# Tuning a minibinder against a DUF1934 protein

The target is a DUF1934 domain-containing protein from Mycoplasmatota, possibly a single domain of it: MRVKFSSLIKSPQSEDQKIAFESKLEKEEEISIDTQEPFTSYTFTNPENKGVLRIEIYNNKALLITEFSTIVLDKEQKHTIEYNTTYGQMFLESSLQLLSKTENEVNIHYSLYTLKGELVGQYFVVLEIEN

The starting binder has 81 residues: MELIIFENLGLDEDEFKAVGFLIEEDEDDRVSLYVILRNKQFGTPIVASFDFDLDDEEQKEAFEELKENLEENGVRLIKVQ

This is the structural model for those sequences.
């Protein structure tokens, strides 16, 4: 099983950026131990640098998990994403605009803001699942 | 002048790009400067912070130096849309 990953990133502070690659996909149907909620996990690497992304898709939310952060995206509420730094904590607020999942495609559109409402970036993530 | 944040944070310039910064001021002349870094692998952000007491002249100079270094390297202050 393979995935074509793409992310289009738009922000007021920089030019648009697109990240795209194809990789081997590990897809699993799982049940959360803590909540008993079913979810689908998608795990793959960027082949250029071996970074790992794990995406968990629940009924009304998604988690984007990397070595450096976990972004929580929820259809019904905004989430605060905590960043631990040497001198304290900084927070961003997530806003989910689109979460759709079919057998062959995942679309995730979200935005990150400062707690004062300043836009950090807009993200348009697509997984295309082959086979 | 090159970005100084990567050496100061011990981060790899091959894995991260600085894409913006913001400044949070406290009532007591304390400021925090937050640098938004974008993971080059997936585009997801992380945040680094630097805290300064502007009543201390050395810290005030360090703050201005960091801010100038970011701006000179095209890293922009985040503004409300």
């Amino acid at each position: 099983m393979r995935v074509k990953f793409s992310s289009l990133i738009k922000s007021p502070q920089s030019e648009d950026q697109k990240i795209a690659f194809e990789s081997k996909l590990e897809k699993e149907e799982e049940i959360s131990i803590d909540t008993q909620e079913p979810f689908t996990s998608y795990t793959f690497t960027n082949p250029e640098n071996k970074g790992v992304l794990r995406i968990e898709i629940y009924n009304n939310k998604a988690l984007l998990i990397t070595e450096f952060s976990t972004i929580v995206l929820d259809k019904e509420q905004k989430h605060t994403i905590e960043y631990n730094t040497t001198y304290g904590q900084m927070f961003l607020e997530s806003s989910l605009q689109l979460l759709s999942k079919t057998e062959n495609e995942v679309n995730i559109h979200y935005s990150l803001y400062t707690l004062k409402g300043e836009l950090v970036g807009q993200y348009f993530v697509v997984l295309e699942i082959e086979n | 002048m090159e970005l100084i944040i990567f050496e100061n944070l011990g981060l790899d310039e091959d894995e991260f790009k600085a894409v913006g910064f913001l400044i949070e001021e406290d009532e007591d002349d304390r400021v925090s400067l937050y640098v938004i870094l974008r993971n080059k692998q997936f585009g997801t952000p992380i945040v680094a912070s630097f805290d300064f007491d502007l009543d201390d002249e050395e810290q005030k100079e360090a703050f201005e130096e960091l801010k100038e270094n970011l701006e000179e390297n095209g890293v922009r202050l985040i503004k409300v849309q």

The site is made of target strands and adjoining loops. The binder's Phe42 sits among hydrophobic target residues, including Phe5, Phe21 and Leu53. Its third strand passes the target's Ile71, Tyr83 and Thr85, and its C-terminal loop reaches Gln13 and Glu118.

Every structure here is a model, and every verdict on binding is a prediction computed from it. Each mutant is built on the best binder so far, called the baseline, and compared with it.

## R38Q and A48S

Arg38, on the binder's second strand, rests against target Ile9 and hydrogen-bonds to Gln17. Ala48, on the third, grazes target Thr85.

The modelled interaction gets stronger, and both mutations enter the baseline. Gln38 keeps the hydrogen bond without the Ile9 contact, while Ser48 remains peripheral. Elsewhere, binder Ile36, Phe42 and Pro45 gain packing on target Val120, Phe44 and Ile71, respectively, though the C-terminal loop loses some contacts. A slightly different seating may explain the gain.

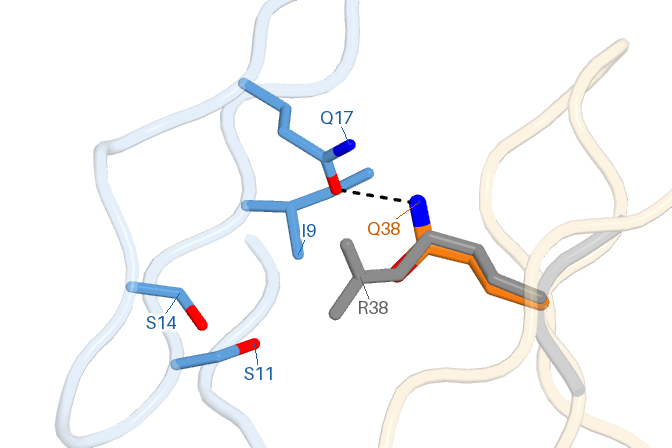
R38Q near target Ile9 and Gln17, with the old side chain in gray, the new one in orange and target residues in blue. In every panel, a dashed line is a polar contact in that particular model; some don't hold up in repeat predictions, and the text doesn't count them.

## Y34D and K79E

Binder Tyr34, on the second strand, lies against target Met90. Lys79, in the C-terminal loop, only brushes target Glu118.

The modelled interaction is essentially unchanged, so the baseline stays. Glu79 hydrogen-bonds to target Thr114 and contacts Lys116 and Glu118, but Asp34 hardly reaches Met90, and binder Ser49 loses its hydrogen bond to Thr85. Gains and losses may cancel.

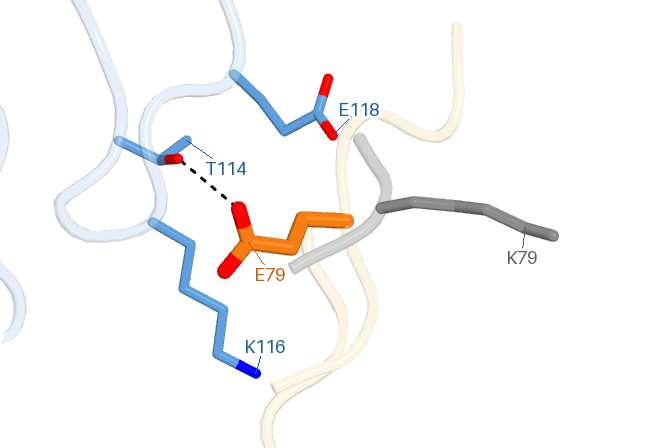
K79E beside target Thr114, Lys116 and Glu118.

## I46H and R76V

Ile46, on the binder's third strand, packs against target Phe68 and Tyr83. Arg76, in the C-terminal loop, contacts target Pro12 and Gln13 and hydrogen-bonds to the Leu119 backbone.

The modelled interaction holds steady, and neither mutation is kept. His46 retains Phe68 and Val76 retains Gln13, so the other contacts of these residues appear dispensable here.

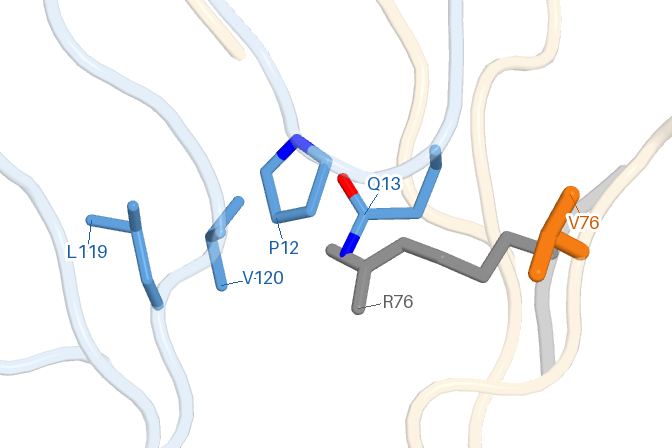
R76V near target Pro12, Gln13 and Leu119.

## K40G and F42Y

Both positions lie in the loop between the binder's second and third strands. Lys40 skims target Ile19, while Phe42 nestles among target Phe5, Phe21, Phe44, Asn46, Gly51, Val52 and Leu53.

This pair weakens the modelled interaction and leaves no reliable pose to inspect. Tyrosine's hydroxyl may fit poorly in the largely nonpolar pocket, or glycine may loosen the loop.

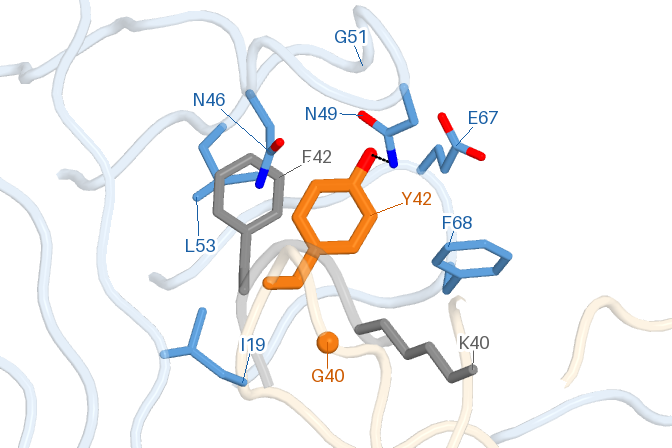
F42Y and K40G with target Ile19, Asn46, Gly51 and Leu53.

## T44S and P45M

On the binder's third strand, Thr44 touches target Ile71. Pro45 packs against target Ile71, Leu112 and Tyr123, and its backbone hydrogen-bonds to Tyr83.

The modelled interaction becomes much weaker, and the binder cannot be placed with confidence. Serine lacks threonine's methyl group, and methionine replaces a compact ring that restrains the backbone with a long, flexible chain. Either could unsettle the strand.

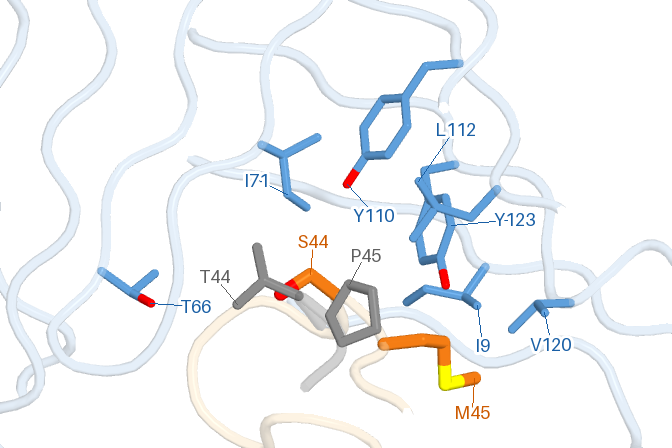
T44S and P45M near target Ile71, Leu112 and Tyr123.

## K17Y and V47G

Lys17, on the binder's first strand, has marginal contact with target Gln17. Val47, on the third, sits against target Tyr83 and Met90.

The result is a weaker modelled interaction with an uncertain pose. Glycine removes hydrophobic packing and is a poor strand former, making it the likelier cause, although Tyr17 may contribute.

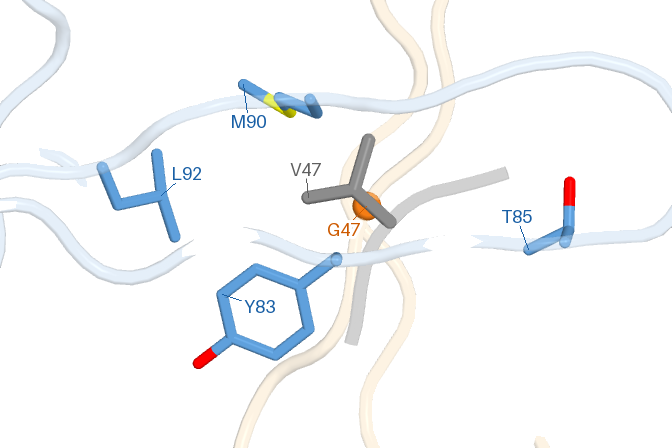
V47G facing target Tyr83, Thr85, Met90 and Leu92.

## Y34V and T44S

These mutations shrink two binder strand residues: Tyr34, which covers target Met90, and Thr44, which meets target Ile71.

The modelled interaction weakens, with no dependable pose. Position 34 tolerated aspartate alongside K79E, whereas both mutants carrying T44S lose ground. Suspicion therefore falls on the missing threonine methyl, though T44S is never tested alone.

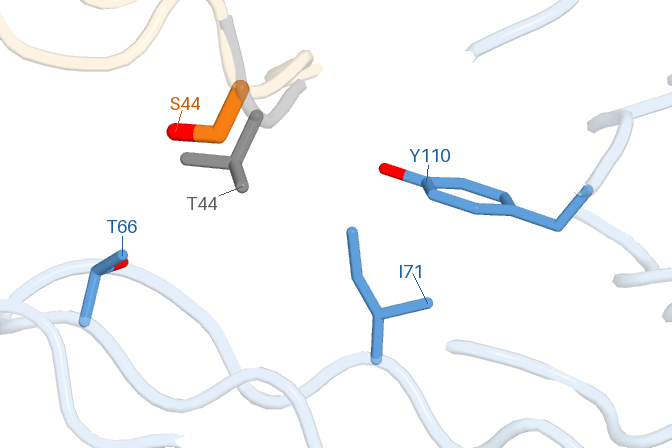
T44S near target Thr66, Ile71 and Tyr110.

## E15W and P45L

Glu15, in a binder loop, is at the fringe of target Phe68. Pro45 lies against target Ile71, Leu112 and Tyr123.

Here the modelled interaction is far weaker, and no convincing complex emerges. Leucine, like methionine, is hydrophobic, which suggests that position 45 needs proline's shape as well as nonpolar surface. The bulky Trp15 could also interfere.

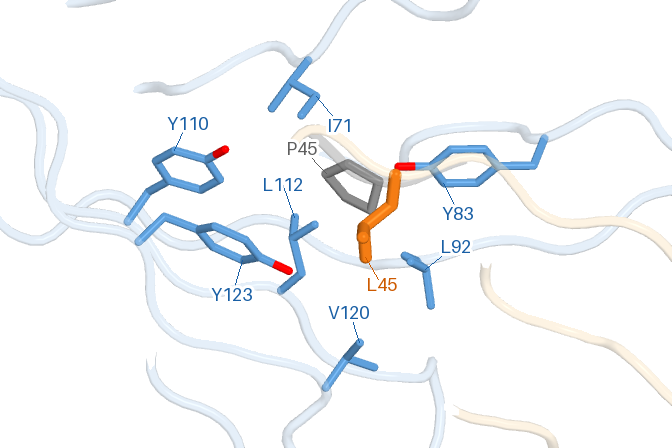
P45L among target Ile71, Tyr83, Leu112 and Tyr123.

## F50A and R76I

Phe50, on the binder's third strand, scarcely meets target Tyr87. Arg76 touches target Pro12, Gln13 and the Leu119 backbone.

The mutant has a weaker modelled interaction. Ala50 stays marginal, Ile76 keeps only Gln13, and binder Ile36 leaves target Val120. Similar losses accompanied R76V without a penalty, so the contacts do not explain the result. Phe50 may support the binder's own fold.

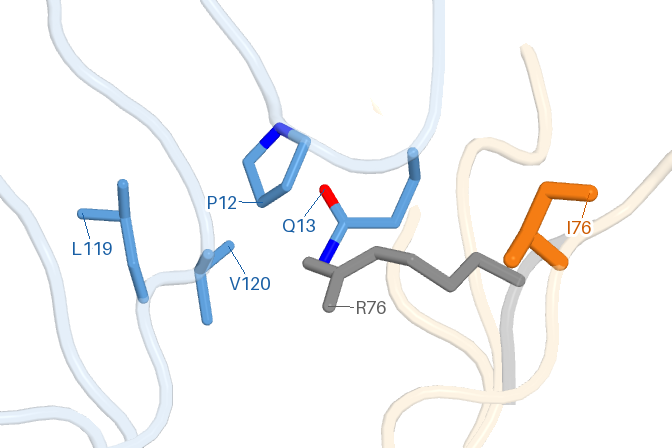
R76I beside target Pro12, Gln13, Leu119 and Val120.

## I36N and F42I

Ile36, on the binder's second strand, packs against target Val120. Phe42 occupies the pocket lined by target Phe5, Phe21 and Leu53.

A much weaker modelled interaction follows, without a trustworthy pose. Asparagine puts a polar group at a nonpolar contact, and branched isoleucine probably cannot fill the space of a flat ring. Their effects cannot be separated.

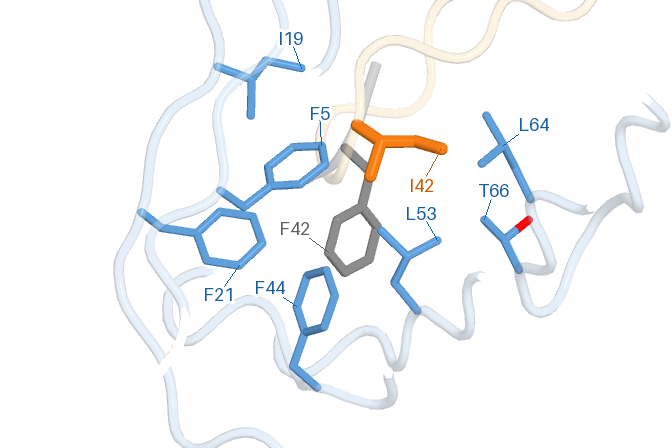
F42I among target Phe5, Phe21, Phe44 and Leu53.

## D51F and K79E

Asp51, on the binder's third strand, lies against target Tyr87. Lys79 sits at the edge of target Glu118.

The modelled interaction gets much stronger, and this mutant becomes the baseline. Phe51 packs on Tyr87, while Glu79 hydrogen-bonds to target Thr114 and contacts Lys116. Binder Ser32 now hydrogen-bonds to the Tyr87 backbone, and binder Tyr34 spreads onto Gly88 and Gln89, although Pro45 loses its Tyr83 hydrogen bond and Tyr123 contact.

An aromatic ring plausibly suits Tyr87 better than a carboxylate, and a negative charge may suit Lys116. The earlier neutral result with K79E included Y34D, so neither mutation can take sole credit.

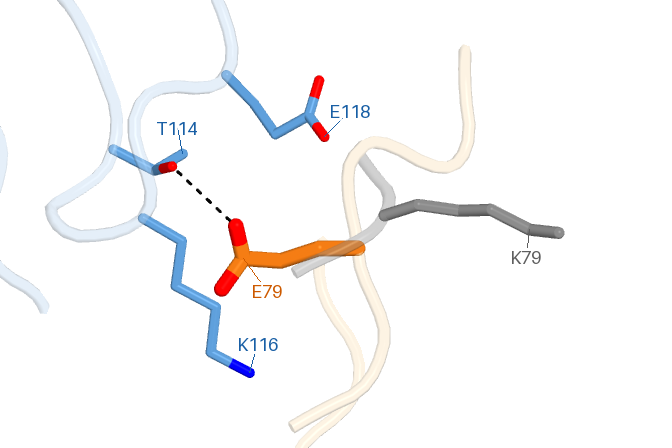
K79E with target Thr114, Lys116 and Glu118.

## K40I and G74A

In the binder's loops, Lys40 lightly touches target Gln17, Ile19 and Asn46, while Gly74 has no consistent target contact.

The modelled interaction turns weaker, so the baseline stands. Ile40 only grazes Ile19, and Ala74 stays out of contact. Binder Gln41 and Pro45 gain hydrogen bonds, but the new links from Ser32 to target Tyr87 and from Tyr34 to Gly88 disappear. Altered loop geometry may shift the binder.

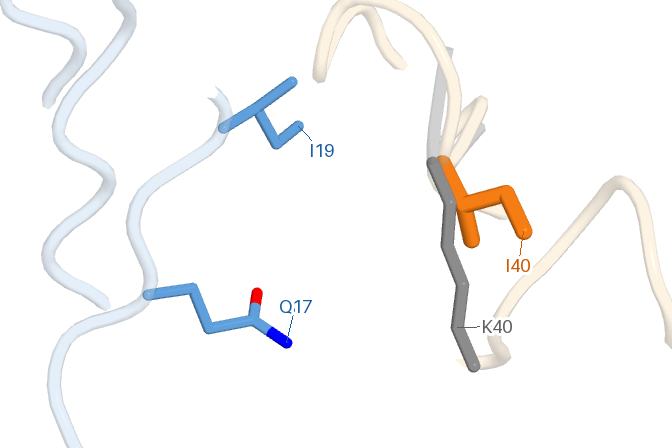
K40I near target Gln17 and Ile19.

## P45H and Q81N

In this baseline, Pro45 packs against target Leu112. The binder's terminal Gln81 just reaches target Lys116.

The modelled interaction weakens sharply, and the pose is unresolved. Every replacement of Pro45 has now coincided with a large loss, each with a different partner mutation, pointing to a need for its small, rigid ring.

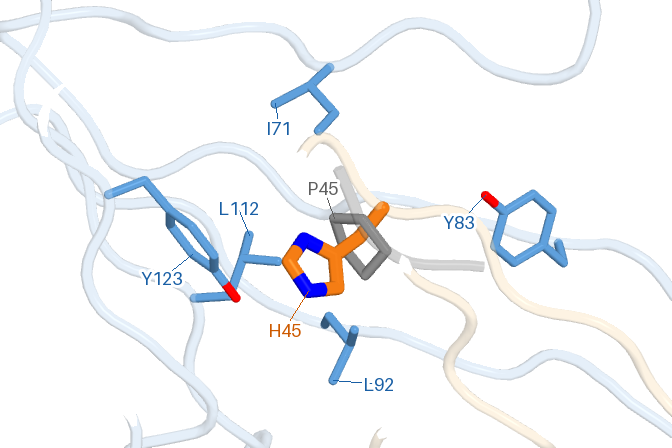
P45H among target Ile71, Tyr83, Leu112 and Tyr123.

## L22R and F42L

Leu22, on the binder's first strand, contacts target Met90. Phe42 reaches across its pocket to target Phe5, Phe21 and Leu53.

Together they make the modelled interaction much weaker. Arg22 still meets Met90. Leu42 holds target Phe21, Gly51 and Leu53 but loses Phe5, Asn46 and Val52, and binder Glu79 loses its hydrogen bond to Thr114. An underfilled pocket is a likely cause, though the added charge may also cost something.

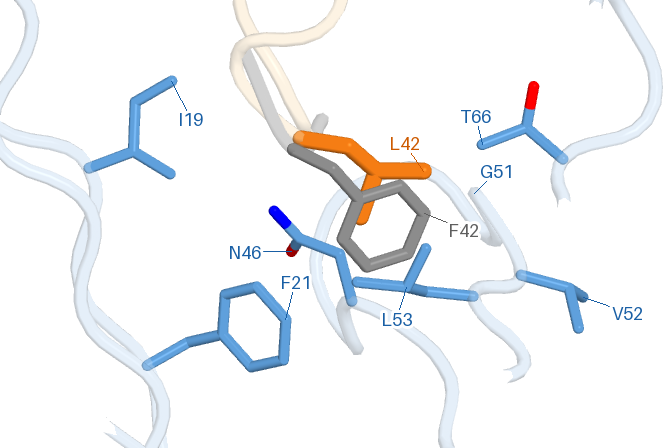
F42L with target Phe21, Asn46, Gly51, Val52 and Leu53.

## F42R and S49A

Phe42 is the binder's pocket residue. Ser49, on its third strand, packs against target Thr85 and Tyr87, hydrogen-bonding to the former and to the latter's backbone.

The modelled interaction falls a long way. Arg42 contacts target Gly51 and Thr66 and forms a salt bridge with Glu67, but leaves the aromatic lining. Ala49 keeps the packing without the hydrogen bonds, and binder Ser32 and Tyr34 lose their links to target residues 87–89. The salt bridge apparently cannot offset these losses.

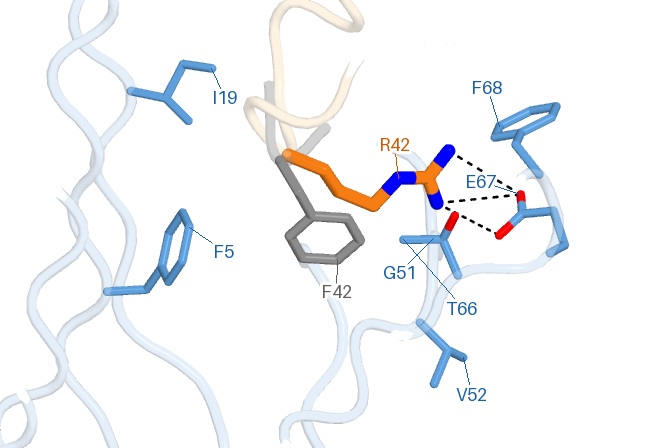
F42R near target Phe5, Gly51, Thr66 and Glu67.

## K40S and F51Y

Binder Lys40 skirts target Gln17, Ile19 and Asn46, and binder Phe51 rests on target Tyr87.

No clear change appears in the modelled interaction, and the baseline is retained. Ser40 remains peripheral, and Tyr51 preserves the Tyr87 contact. Either aromatic ring seems to serve, with no evident benefit from the hydroxyl.

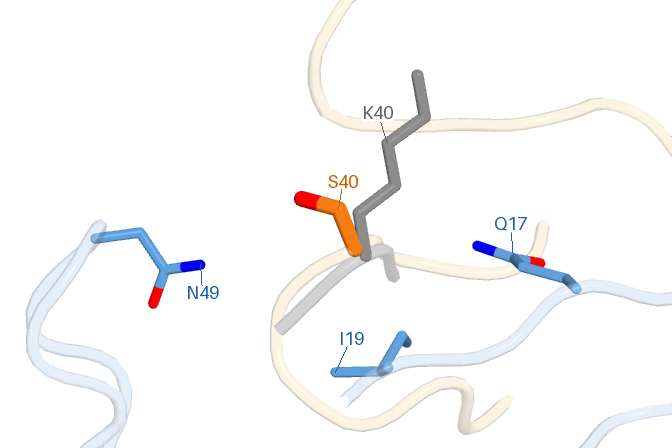
K40S near target Gln17, Ile19 and Asn49.

## Q41T and F42E

Binder Gln41 contacts target Asn49 and hydrogen-bonds through its backbone to Asn46. Its loop neighbor Phe42 fills the hydrophobic pocket.

The modelled interaction comes out weaker. Thr41 keeps the backbone bond, adds hydrogen bonds to both asparagines and touches target Glu48. Glu42, however, makes only glancing contacts, and binder Gln38 loses its bond to target Gln17. The added polar contacts probably cannot repay the loss of a buried ring.

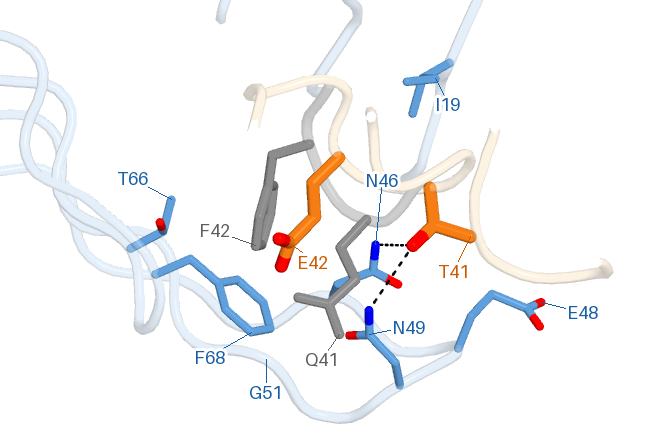
Q41T and F42E near target Asn46, Glu48, Asn49 and Gly51.

## I78F and V80A

In the binder's C-terminal loop, Ile78 packs against target Glu118, while Val80 has little contact with target Lys116.

The modelled interaction strengthens, and both mutations are kept. Phe78 spans target Thr114, Glu118 and Val120, while Ala80 stays marginal. Binder Glu79 trades its Thr114 hydrogen bond for a backbone bond to Glu118, despite the nearby like charge. Binder Pro45 regains its bond to Tyr83, and Arg76 leaves Pro12 and Gln13. The ring's broader packing is a plausible source of the gain, though V80A may help.

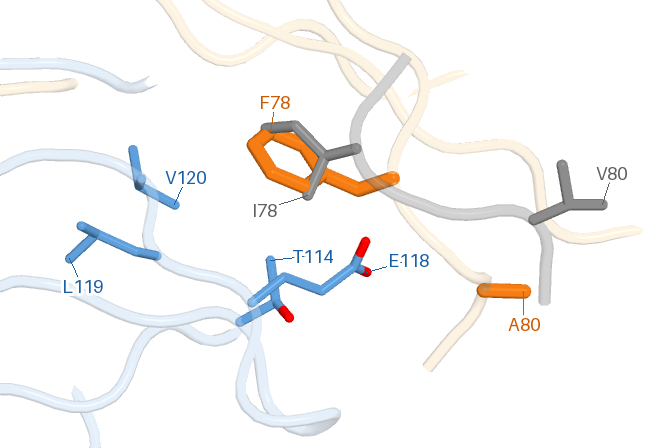
I78F and V80A with target Thr114, Glu118, Leu119 and Val120.

## The resulting design

The best design carries R38Q, A48S, D51F, I78F, K79E and V80A. Its modelled interaction is much stronger than that of the starting binder, and its interface is predicted with confidence.

Its sequence is: MELIIFENLGLDEDEFKAVGFLIEEDEDDRVSLYVILQNKQFGTPIVSSFFFDLDDEEQKEAFEELKENLEENGVRLFEAQ

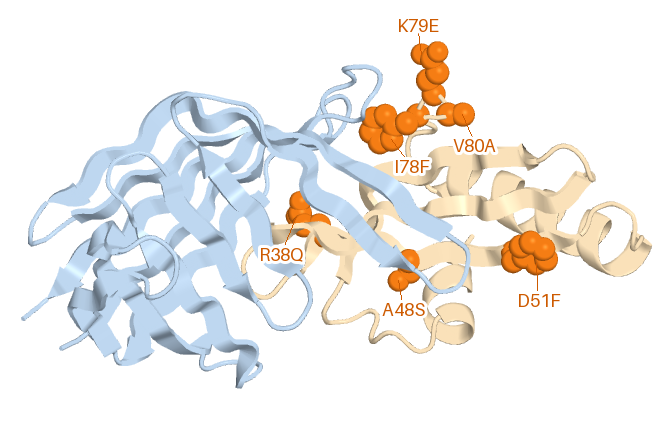
The whole final complex, with the target in pale blue, the binder in pale orange and side chains that differ from the start as orange spheres.

## What the target favors

The predictions favor phenylalanine at binder position 42, in the pocket formed by target Phe5, Phe21 and Leu53, and proline at 45, against Leu112. Every mutant replacing either has a weaker modelled interaction. With less evidence, they favor Thr44 against target Ile71, Val47 against Tyr83 and Met90, and Ile36 against Val120.

Around that core, the models favor an aromatic ring at binder position 51 for target Tyr87, supported by hydrogen bonds from Ser32 and Ser49 and packing from Tyr34. The preferred C-terminal loop presents Phe78 to target Val120 and Glu79 to Lys116, while Gln38 supplies a neutral hydrogen bond to target Gln17.

The predictions argue against aliphatic, polar or charged replacements for Phe42, larger side chains at 45, and trimming the third strand's packing residues. Because mutations come in pairs, these preferences are firmest where several different mutants agree.